Mutating a minibinder against an archaeal DUF86 protein

The target is a DUF86 domain-containing protein from Archaea.

Target sequence: MNDEIASKLEHLREYVTILKGYQHHQIEELQTDHTLKGAIERYLEVALECTIDIGEMIISREKLKRPESYQEVFLILGEQGILPKNFAILNSRL

Starting binder: QNIFDFLFSDDDDDEDVKEAKEIAKEAIKVAKKAEKEDDPDIAGLKQALAEILKMALAVFLVKKL

All structures and effects on binding described here are computed predictions, not laboratory measurements.

Trial 1 combines Q1M, at the binder's N-terminus, with A56K in helix 3. Gln1 hydrogen-bonds through its backbone to target Gln26, and Ala56 rests against target Leu44 and Leu94. In the presence of both mutations, predicted binding is enhanced, and this becomes the working design. Met1 adds a backbone bond to target Ile27, while Lys56 keeps both leucine contacts and bonds to the Leu94 backbone. Either new bond may help.

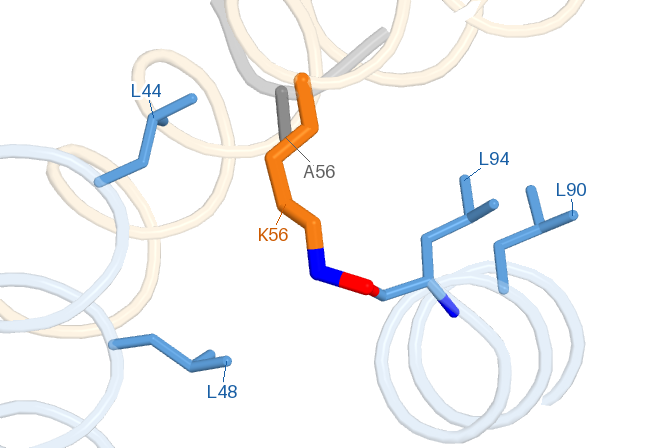
A56K beside target Leu44 and Leu94, with the old side chain gray, the new one orange and target residues blue. The close-ups each come from a single predicted structure, whose polar contacts are dashed; some don't hold up in repeat predictions, and the text doesn't count them.

Trial 2 makes I42K and L45A in helix 3, where Ile42 touches target Ile82 and Leu45 touches target Thr51 and Ile54. In this variant, predicted recognition is far poorer than in the working design. Lys42 lies near the like charge of target Arg61, and Ala45 only grazes the target, suggesting both repulsion and lost hydrophobic contact.

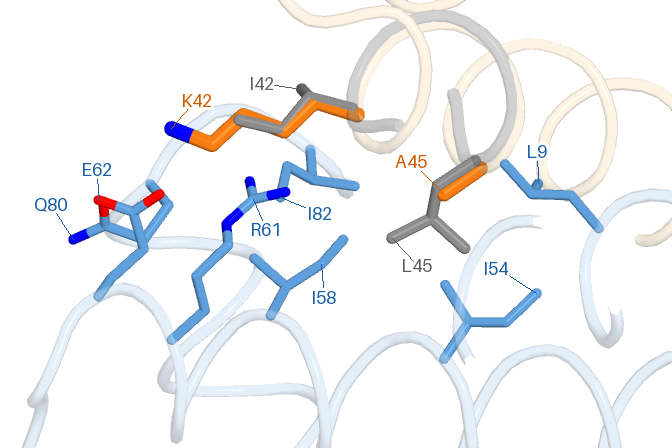
I42K and L45A with target Leu9, Ile54, Ile58, Arg61 and Ile82.

Trial 3 makes D41G and E51R in helix 3. Asp41 touches target Ile5 and Leu9 and salt-bridges to Arg61; Glu51 meets target Val16, Lys20 and Gln23. When the pair is modeled, the complex is essentially unaffected, so neither is kept. Gly41 loses the bridge, which may be dispensable. Arg51 retains its partners despite sharing a charge with target Lys20.

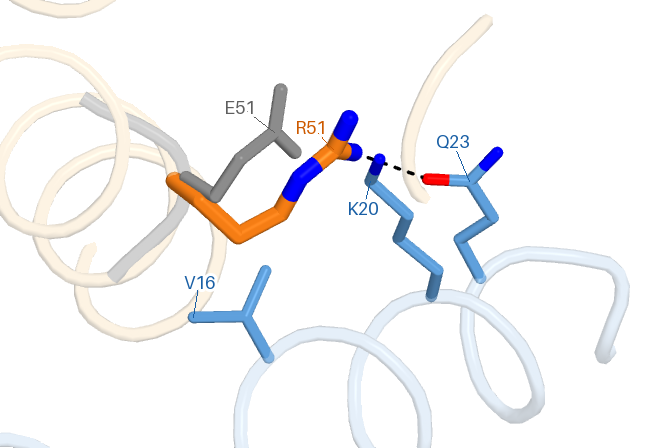
E51R with target Val16, Lys20 and Gln23.

Trial 4 pairs I3T, in the N-terminal loop, with I42M. Ile3 lies against target Gln23, Ile27 and Leu30, and Ile42 against target Ile82. For this pair, the model expects binding to fall. Met42 adds target Ile58, but Thr3 loses target Leu30 and a backbone bond to His25. Threonine may be too small and polar for that patch.

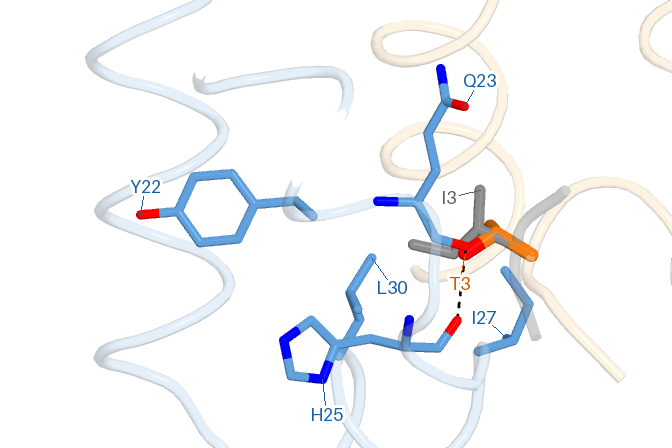
I3T with target Gln23, His25, Ile27 and Leu30.

Trial 5 makes D41N and K56G, changing the residues bonded to target Arg61 and Leu94. With these mutations, predicted binding is diminished. Asn41 cannot form the salt bridge, and Gly56 loses its hydrogen bond and most of its leucine contact. Since trial 3 tolerates losing that bridge, glycine is the likelier cause.

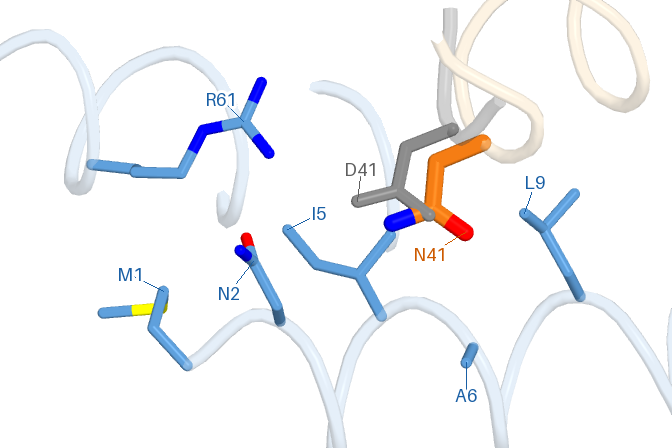
D41N with target Ile5, Leu9 and Arg61.

Trial 6 introduces M1W and, near the end of helix 3, K63W. Met1 makes backbone bonds to target Gln26 and Ile27; Lys63 touches target Lys37 and pairs with Glu41. In this variant, modeled recognition is poorer. Trp1 settles against target Gln23, Ile27 and Leu30, while binder Ile3 loses its bond to target His25 and Trp63 forms no salt bridge. The bulky Trp1 may displace the loop.

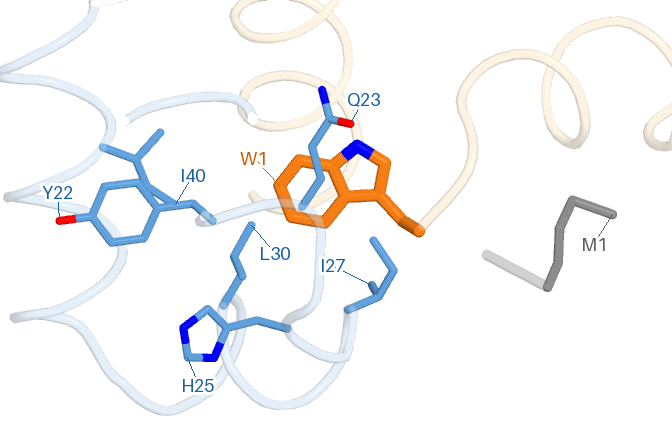
M1W with target Gln23, Ile27 and Leu30, the old binder overlaid on the new pose.

Trial 7 couples M1I, beside target Gln26 and Ile27, with M55K in helix 3. Met55 contacts target Leu19, Tyr22, Gln23, Ile40 and Leu44. When these are modeled, the complex is destabilized. Ile1 preserves the backbone bonds, but Lys55 loses target Tyr22 and Ile40. This largely nonpolar site probably disfavors a charge.

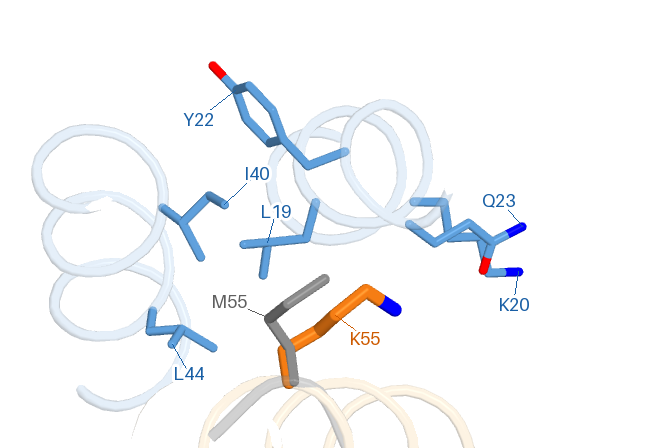
M55K with target Leu19, Tyr22, Ile40 and Leu44.

Trial 8 makes F6M in helix 1 and I52G in helix 3, whose old side chains touch target Ile27 and Ala47, respectively. For these mutations, the model expects binding to fall. Met6 keeps its partner, whereas Gly52 only brushes target Leu44. Glycine likely leaves a cavity and may also loosen the helix.

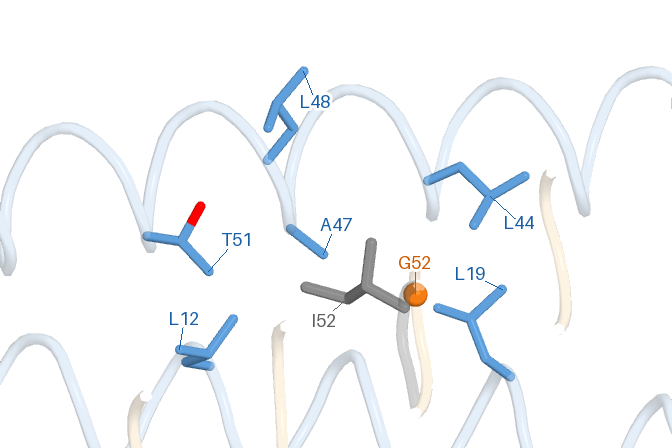
I52G with target Leu44, Ala47, Leu48 and Thr51.

Trial 9 combines D41N, at the salt bridge to target Arg61, with L45G, facing target Thr51 and Ile54. In their presence, predicted binding is diminished. Asn41 touches target Ile5 and Ala6 without the bridge, and Gly45 loses both partners. Together with trial 2, this suggests that position 45 needs hydrophobic bulk.

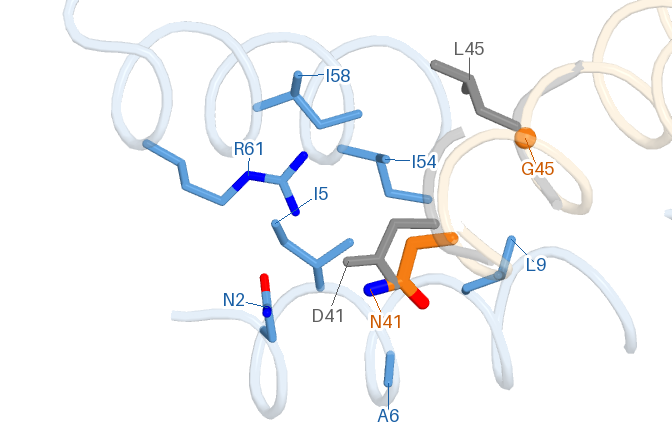
D41N and L45G with target Ile5, Ala6, Leu9, Ile54 and Arg61.

Trial 10 makes F4Q in helix 1, along with D41I. Phe4 leans on target Gln23, and Asp41 meets target Ile5, Leu9 and Arg61. In this variant, predicted recognition is improved, and both mutations join the working design. Gln4 bonds backbone to backbone with target Gln23, while Ile41 nestles against target Asn2, Ile5 and Ile58. Nonpolar contact may outweigh the lost salt bridge, though Gln4 could also be responsible.

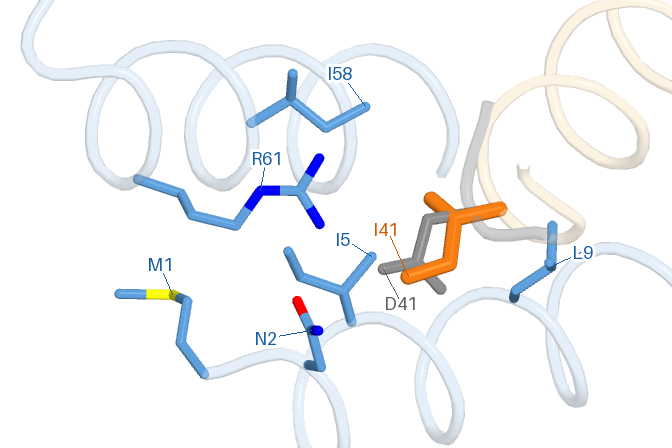
D41I with target Asn2, Ile5, Ile58 and Arg61.

Trial 11 makes E37S in a loop and G44Q in helix 3. Glu37 has no lasting target contact, and Gly44 just reaches target Leu9 and Arg13. When both are modeled, the complex is destabilized. Ser37 stays free and Gln44 presses on target Leu9, while binder Ile41 loses target Ile58. The added bulk may push the helices apart.

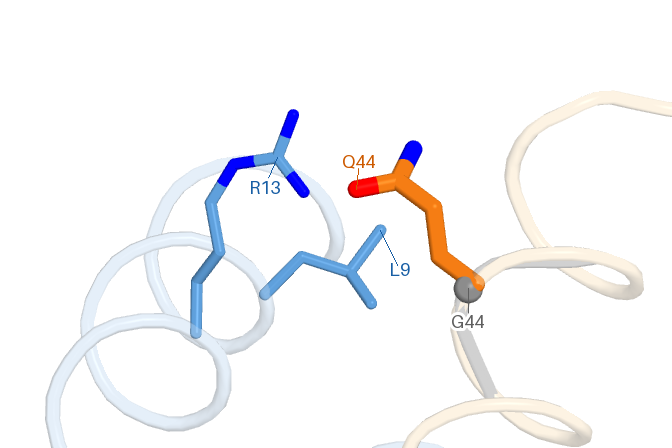
G44Q with target Leu9 and Arg13.

Trial 12 makes I3L and F6V. Both old residues touch target Ile27, and Ile3 also meets target Gln23 and Leu30. For this pair, the model expects binding to rise, and both are carried forward. Leu3 gives up target Ile27 but retains its backbone bonds to Gln23 and His25; Val6 still touches target Ile27. These modest changes do not clearly explain the gain.

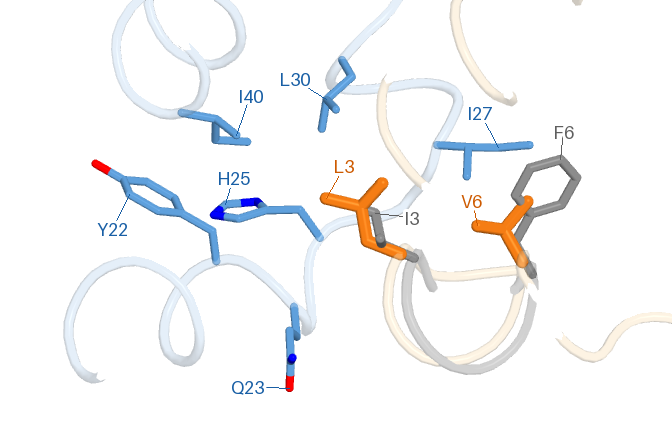
I3L and F6V with target Gln23, His25, Ile27 and Leu30.

Trial 13 makes I23D in helix 2 and L61I in helix 3. Binder Ile23 touches target Leu90 and Leu94, while Leu61 has no regular partner. With these mutations, predicted binding is diminished. Ile61 reaches target Ile27, and Asp23 gains a backbone bond to target Asn86 but loses Leu94. A carboxylate probably suits these leucines poorly.

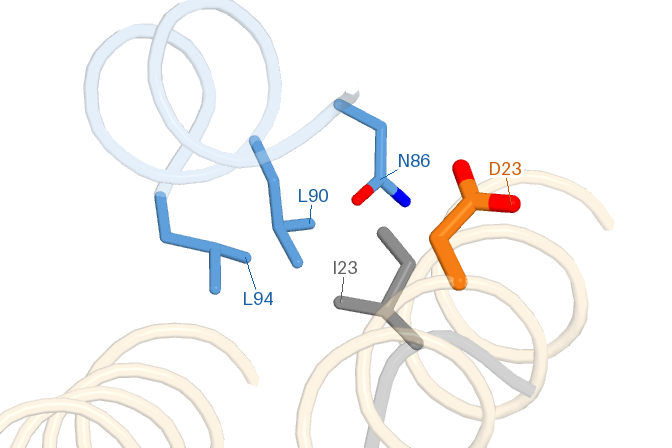
I23D with target Asn86, Leu90 and Leu94.

Trial 14 makes E26K in helix 2 and L57W in helix 3. Glu26 skims target Asn86 and Leu90, and Leu57 skims target Leu94. In this variant, predicted recognition is far poorer. Lys26 has no stable contact, and Trp57 engages a different patch, including target Leu19, Tyr22 and Ile40. The binder shifts and Met1 loses its backbone bonds, so accommodating the ring may cost more than it gains.

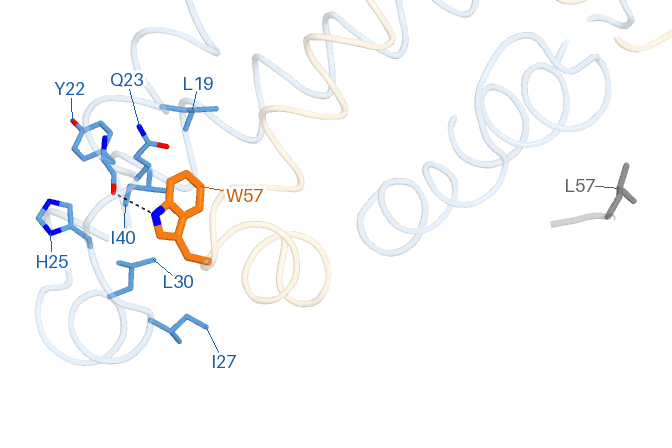
L57W with target Leu19, Tyr22 and Ile40, the old binder overlaid on the new pose.

Trial 15 combines Q4Y with A50E in helix 3. Gln4 bonds to the backbone of target Gln23, and Ala50 lightly touches target Phe87. When the pair is modeled, the complex is strongly destabilized. Tyr4 lies against target Gln23, but binder positions 3 and 4 both lose their backbone bonds to it, a plausible cause. Glu50 finds no partner.

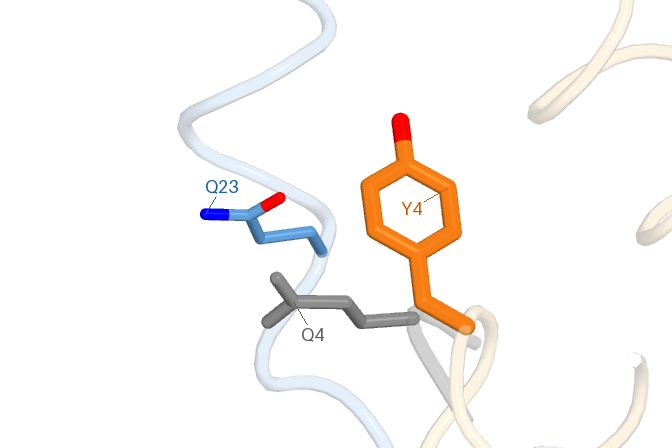
Q4Y with target Gln23.

Trial 16 makes E51M and I52M. Glu51 touches target Val16 and Lys20, and Ile52 touches target Ala47. For these mutations, the model expects binding to fall. Met51 adds target Leu19 and Gln23, and Met52 adds target Leu44, Leu48 and Thr51, yet binder Met55 loses target Leu19. Crowding is possible: more contacts need not mean a better fit.

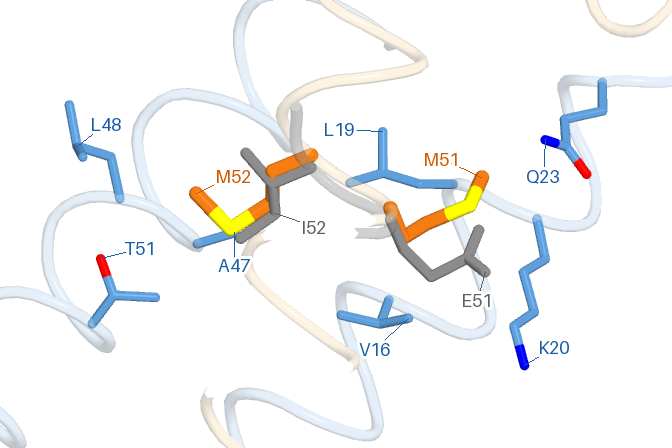
E51M and I52M with target Val16, Leu19, Lys20, Ala47 and Leu48.

Trial 17 makes D5E in helix 1, together with L61I. Neither old residue consistently touches the target. In their presence, predicted binding is enhanced, and both enter the working design. The new side chains also lack lasting contacts, so the interface offers no explanation.

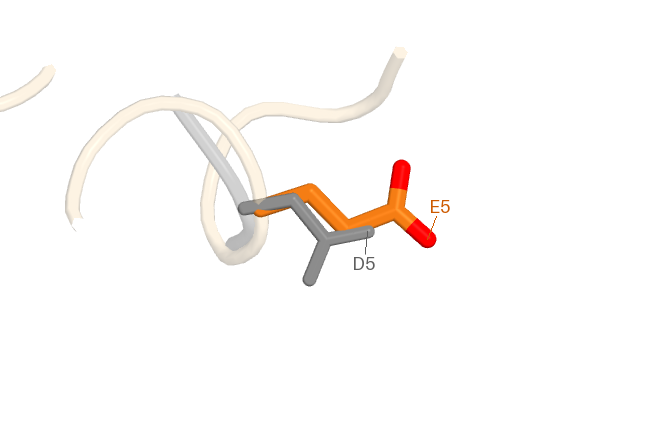
D5E, with no target residue near enough to draw.

Trial 18 makes K56R and K63R. Lys56 touches target Leu44 and bonds to the Leu94 backbone, and Lys63 pairs with target Glu41. In this variant, predicted recognition about equals that of the working design, which is retained. Arg56 preserves the hydrogen bond, suggesting that either long basic residue serves, while Arg63 loses the salt bridge without evident net cost.

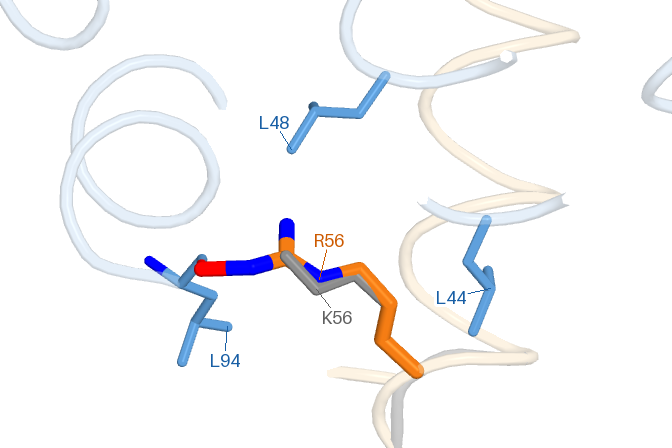
K56R with target Leu44, Leu48 and Leu94.

The best design comes from trial 17 and is predicted to bind far better than the start, with a confidently modeled interface. It carries Q1M, I3L, F4Q, D5E, F6V, D41I, A56K and L61I.

Final binder: MNLQEVLFSDDDDDEDVKEAKEIAKEAIKVAKKAEKEDDPIIAGLKQALAEILKMKLAVFIVKKL

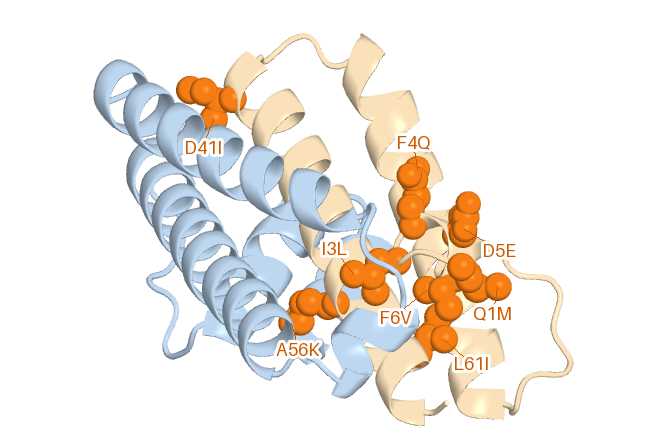
The final complex, with the target pale blue, the binder pale orange and side chains that differ from the start as orange spheres.

Because the mutations come in pairs, preferences at single positions remain inferences. The predictions favor a binder whose helix 3 lays a hydrophobic face along the target's helices: Ile41, Ile42, Leu45, Ile52 and Met55, alongside the untested Leu49 and Leu53. They favor a tiny residue at binder position 44, a nonpolar one at 23, and a long basic one at 56 that reaches the backbone of target Leu94. At the N-terminus, they favor backbone hydrogen bonds to target Gln23 and His25 through Ile27, supported by aliphatic side chains at binder positions 3 and 6. They disfavor shrinking binder positions 45, 52 or 56, placing charge at 23, 42 or 55, and introducing large aromatic rings at 1, 4 or 57, where they accompany disruption of those backbone bonds.